# Designing a nanobody against a MalT-like TPR protein

The target is a MalT-like TPR region domain-containing protein from the leotiomyceta fungi, and the sequence here may be just one domain of it. The modelled binding site is mostly helical, with a few loop residues.

Target sequence: MCQRALLGYEKACGPNHTSTLNVVDTFGLLYKFQGNLDEAEKMYQRALQGYEKALGLENVARYRPALVTIENLGDLFAAQERLGEAKEMYSRACTCFQALLGPSSDICQRLERRLASLDAT

Starting nanobody: AVQLQASGGGFVQPGGSLRLSCAASGFTSSIPLMGWFRQAPGKEREFVSAILWEGGSTYYADSVKGRFTISRDNSKNTVYLQMNSLRAEDTATYYCAAIIDDRYRGEPGTLYWGQGTQVTVSS

The structures and binding effects described here are plausible, but all are computed and none is measured. Residues are numbered sequentially along each chain, not by an antibody scheme.

At the start, the binder's L33, L52, Y59, I99 and L111 cover a hydrophobic patch formed by target F27, L29, L30 and F33. CDR3 adds polar contacts with target N22, D25, T26, R64 and R110. Each variant is made from the best design so far and compared with it.

1. What happens when L33->N in CDR1, L52->I in CDR2 and R103->E in CDR3 are combined? The modelled interaction gets much weaker, and the starting design stays. Originally, L33 rests on target L30, L52 rests on target F27, and R103 forms a salt bridge with target D25. The variant cannot be placed reliably on the target. A glutamate could repel D25, and asparagine suits a hydrophobic patch poorly, but the three effects cannot be separated.

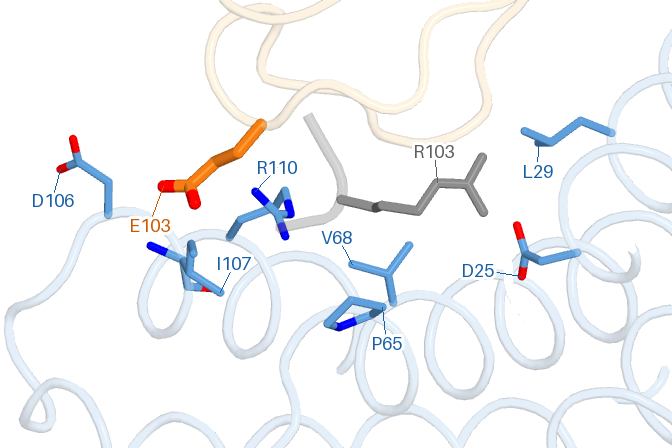
R103->E is laid onto the earlier design's pose near target D25, P65 and V68, with the old side chain gray, the new one orange and target residues blue. The close-ups each come from a single predicted structure, whose polar contacts are dashed; the text goes by what most predictions agree on, which may be fewer bonds.

2. What does G106->Q do in CDR3? It is predicted to weaken binding greatly and is dropped. The glycine backbone hydrogen-bonds to target R110, whereas the glutamine variant has no dependable binding geometry. The loop may need glycine's small size or its unusual backbone freedom.

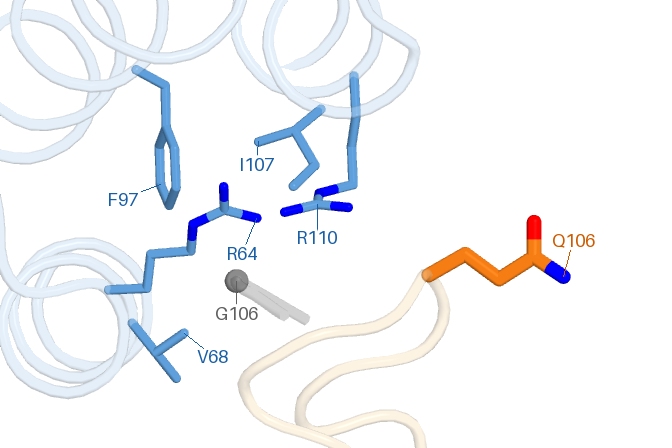
G106->Q is laid onto the earlier pose, among target R64, V68, F97, I107 and R110.

3. Does R105->K in CDR3 matter? It is predicted to be tolerated, with no real change, and is not adopted. R105 hydrogen-bonds to target R64 through its backbone, while lysine only brushes target R64 and I107. This suggests that neither that bond nor arginine's particular shape is essential.

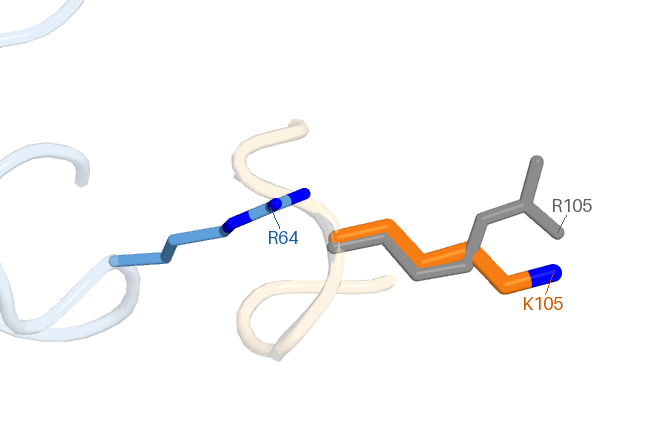
R105->K is shown beside target R64.

4. How does R103->Y fare? The calculation strongly disfavors it, so arginine stays. Besides pairing with target D25, R103 hydrogen-bonds to target T26 and the N22 backbone, and lies against target N22, P65 and V68. No convincing complex emerges with tyrosine, probably because a neutral ring with one hydroxyl cannot reproduce this network.

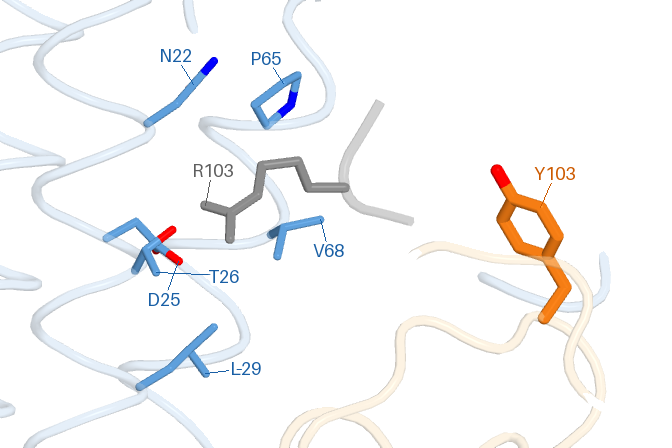
R103->Y is overlaid on the earlier pose, near target N22, D25, T26 and P65.

5. And R103->L? This too is expected to reduce affinity sharply and is discarded. Leucine could in principle mimic arginine's nonpolar stem against target P65 and V68, yet the model finds no reliable placement. The failures of both tyrosine and leucine point to a need for arginine's reach and its charged, hydrogen-bonding tip.

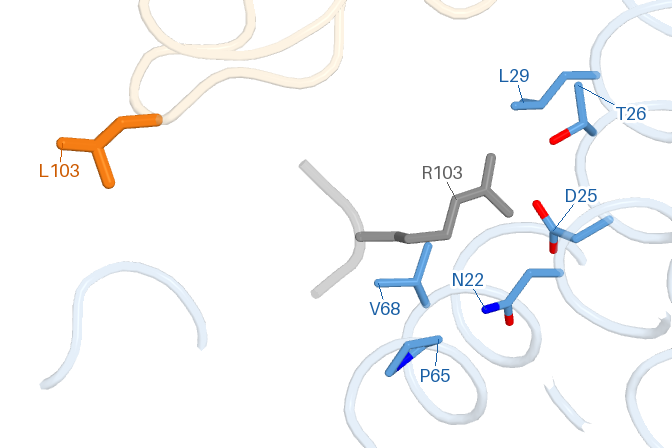
R103->L is overlaid on the earlier pose, near target D25, T26, P65 and V68.

6. What follows from E54->I in CDR2? The modelled interaction gets stronger, and this becomes the best design so far. The glutamate only grazes target Y9, and the isoleucine has no consistent partner, so the contacts do not explain the gain.

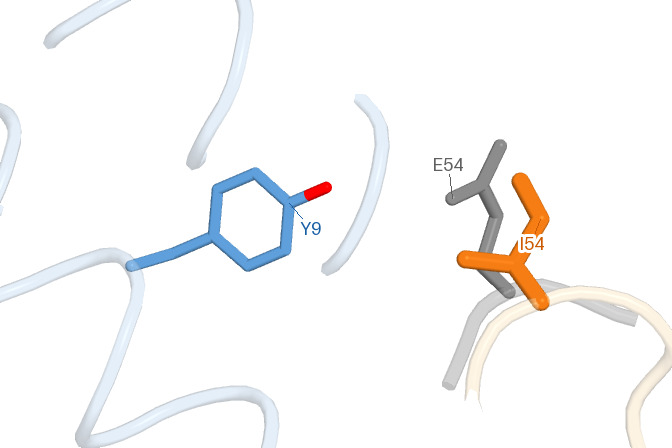
E54->I is shown with target Y9.

7. What is the effect of P32->E in CDR1 with G109->P and L111->E in CDR3? The set is predicted to strengthen binding, and all three mutations are carried forward. Neither P32 nor G109 engages the target steadily. Now E32 hydrogen-bonds to target T26 and leans on L29, while P109 sits against target L29 and N72. In exchange, position 111 loses most of its contact with target F33, and G106 loses its bond to target R110. The new contacts seem to outweigh the losses, though no single mutation can take the credit.

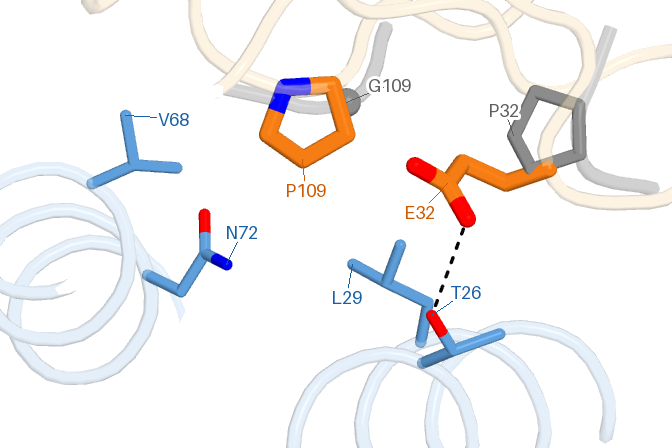
G109->P and P32->E are shown with target T26, L29, V68 and N72.

8. Do Y59->F in CDR2 and A97->G and Y104->W in CDR3 shift the balance? Predicted binding stays about the same, and they are not kept. F59 retains tyrosine's contact with target L30 and adds M1 and F27, while G97 largely gives up alanine's contact with target F33. W104 stays against target P65 but trades a hydrogen bond to N22 for contact with Y63. Elsewhere, binder L52 meets target T26 and binder W113 meets target F33. Gains and losses may simply cancel.

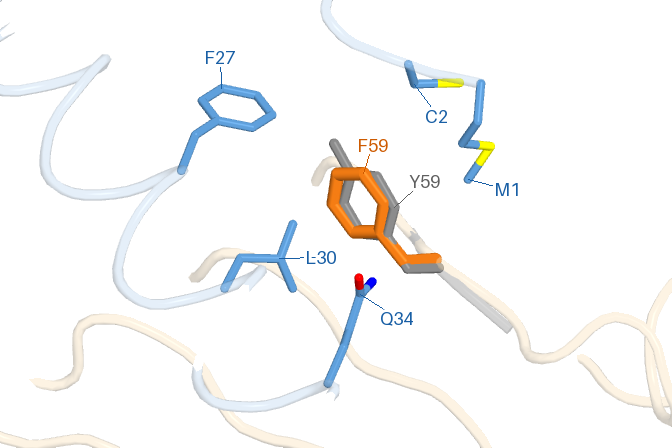
Y59->F is shown with target M1, C2, F27 and L30.

9. What about S30->G in CDR1, together with the reversions E32->P and E111->L? The combination is predicted to be very damaging and is rejected. Position 30 has no stable target contact in either form. L111 regains target F33, but P32 loses the hold on target T26 and L29. Binder A50 and A97 also come away from target F33, and binder L52 from target L30. Losing E32 is a plausible cause, although a more flexible CDR1 or the change at 111 could contribute.

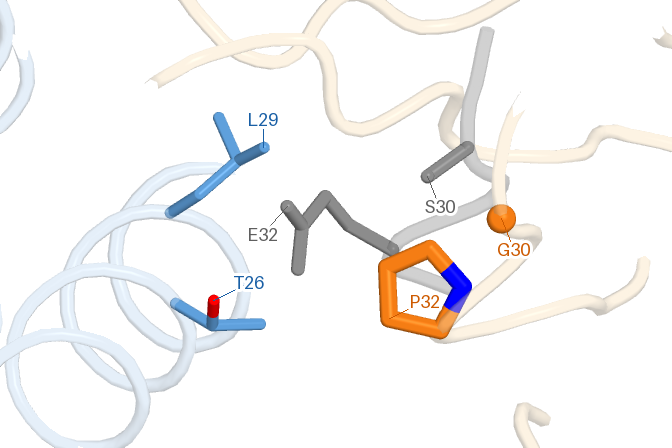
E32->P and S30->G are shown with target T26 and L29.

10. How does the design respond to L33->G? The modelled interaction gets far weaker, so leucine remains. By this stage L33 nestles against target L29, L30 and F33, and with glycine the binding geometry becomes uncertain. Removing the side chain probably leaves a gap over the hydrophobic patch, consistent with the poor showing of the variant containing N33.

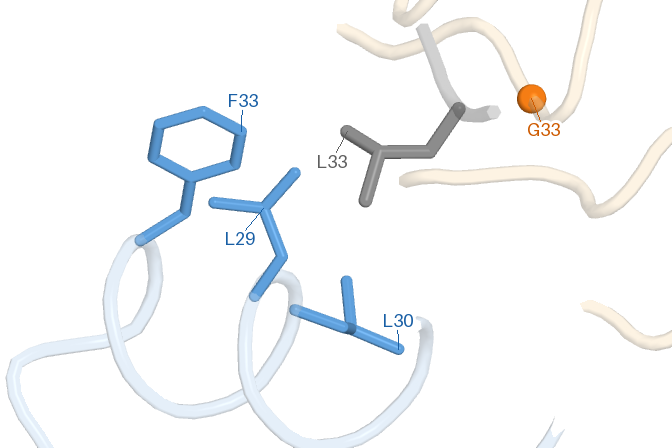
L33->G is shown with target L29, L30 and F33.

11. What does S57->E do in CDR2? It is expected to enhance affinity and joins the best design so far. Serine merely skims target A5. Glutamate lies along target C2, Q3 and R4 and hydrogen-bonds to the backbone of Q3 and R4, while binder I54 now settles against target Y9. A carboxylate is a good acceptor for exposed backbone NH groups near the start of a helix, which likely explains the fit.

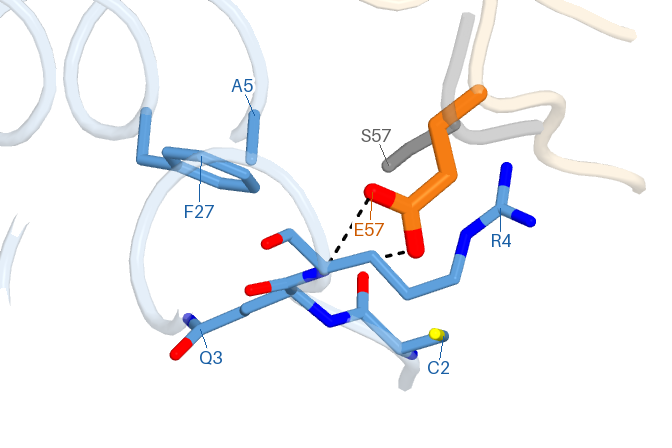
S57->E is shown beside target C2, Q3, R4 and A5.

12. How do A97->I, R105->Y and G106->I fare together in CDR3? They are heavily disfavored by the calculation and are set aside. Beforehand, A97 contacts target F33, the R105 backbone bonds to target R64, and G106 lightly touches target R64, V68, F97, I107 and R110. The variant yields no trustworthy complex. Crowding is a reasonable guess, especially at 106, where glutamine alone is already predicted to be damaging.

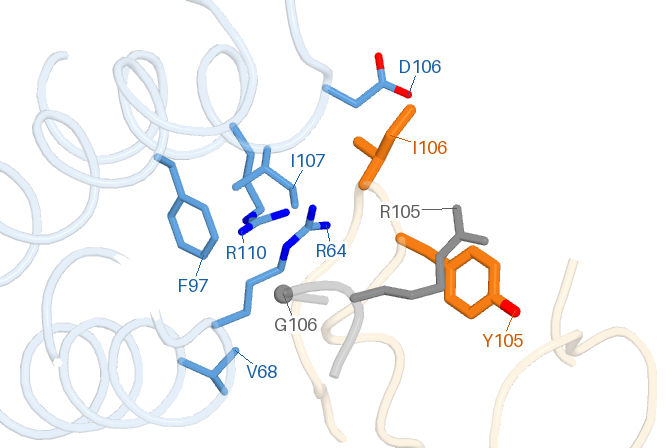
G106->I and R105->Y are laid onto the earlier pose, near target R64, V68, F97, I107 and R110.

13. What comes of I54->L, Y59->W and G106->E? Together they are predicted to weaken binding severely, and none is kept. In the best design so far, I54 meets target Y9, while Y59 hydrogen-bonds to the backbone of target C2 and rests on L30. The new arrangement is too uncertain to read contacts from. Replacing G106 is again a suspect, but the CDR2 mutations may share the blame.

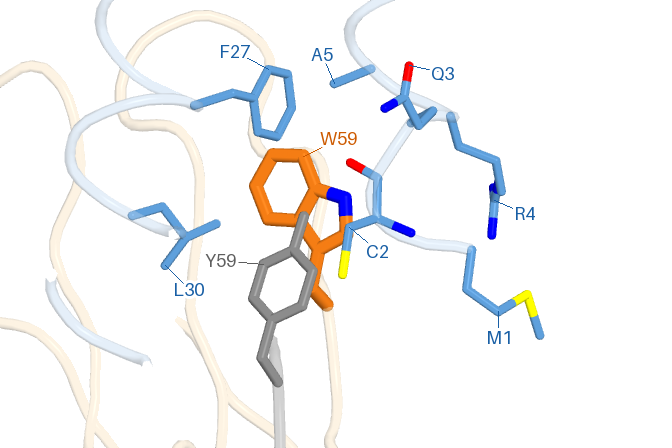
Y59->W is shown with target M1, C2, F27 and L30.

14. What difference does E57->L make? It is expected to reduce affinity substantially, so glutamate stays. Leucine gives up the contacts with target C2, Q3 and R4, backbone hydrogen bonds included, and only grazes target A5 and F27. Binder Y59 gains packing against target C2, but I54 leaves target Y9. Taken with serine, this suggests that position 57 needs both length and a hydrogen-bond acceptor.

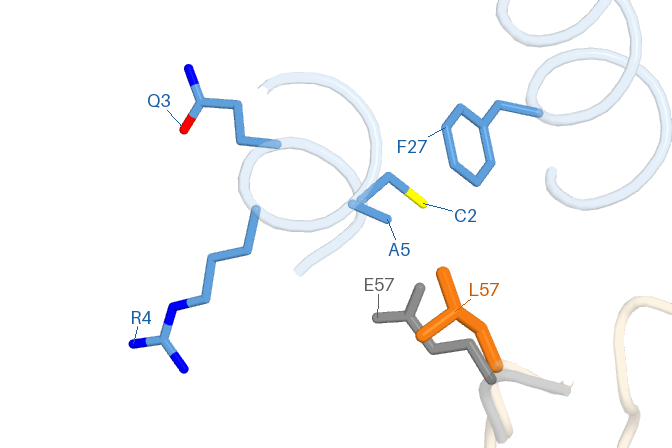
E57->L is shown with target C2, Q3, R4, A5 and F27.

15. Where do L52->M in CDR2 and R105->T and E107->D in CDR3 lead? The modelled interaction gets weaker, and the variant is not adopted. M52 keeps leucine's contact with target F27 but exchanges L30 for T26. T105 preserves the backbone bond to target R64. Position 107 stays in faint contact with target V68 and I107 but no longer reaches R110. Framework F47 also parts from target F33, and binder I54 from target Y9. Looser hydrophobic packing may be responsible, though it cannot be traced to one mutation.

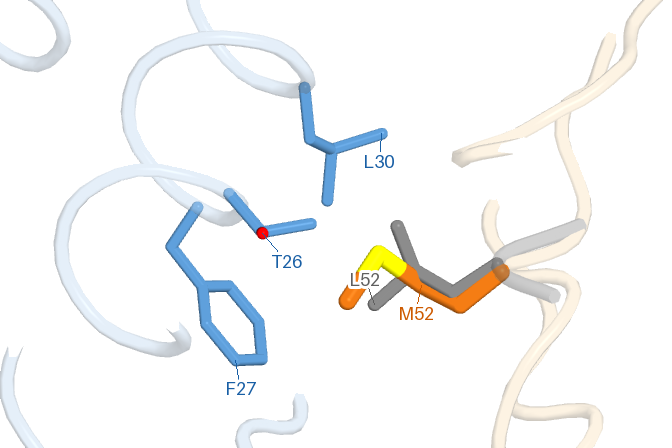
L52->M is shown with target T26, F27 and L30.

The best design overall is variant 11, which carries P32->E, E54->I, S57->E, G109->P and L111->E. It is predicted to bind far more strongly than the starting nanobody.

Final sequence: AVQLQASGGGFVQPGGSLRLSCAASGFTSSIELMGWFRQAPGKEREFVSAILWIGGETYYADSVKGRFTISRDNSKNTVYLQMNSLRAEDTATYYCAAIIDDRYRGEPPTEYWGQGTQVTVSS

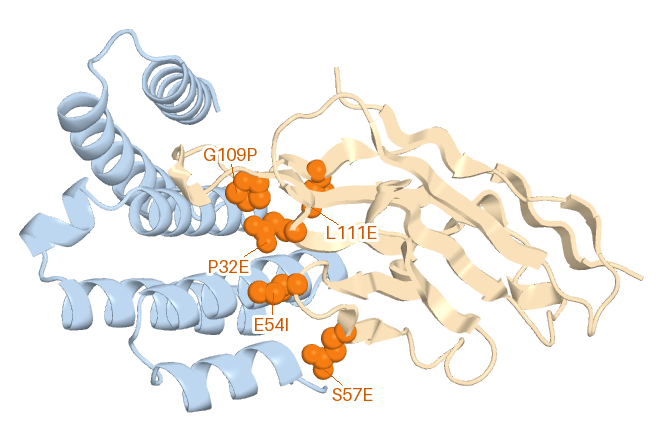
The whole final complex is shown with the target pale blue, the binder pale orange and the side chains that differ from the start as orange spheres.

Against this target, the predictions favor a hydrophobic center surrounded by well-placed polar groups. Binder L33, L52 and I99 cover the patch of target F27, L29, L30 and F33, helped by F37, F47, A50 and A97. The favored polar anchors are arginine at 103, facing target N22, D25 and T26, and glutamate at 57, facing the backbone of target Q3 and R4. Isoleucine is preferred to glutamate at 54. E32 and P109 extend the interface around target L29, though their predicted benefit is seen only jointly with E111.

The calculations leave some latitude for lysine at 105 and, in the combination tried, for other aromatics at 59 and 104. They argue against replacing R103, stripping the side chain from L33, swapping E57 for a nonpolar residue like leucine, or putting a bulky side chain in place of G106.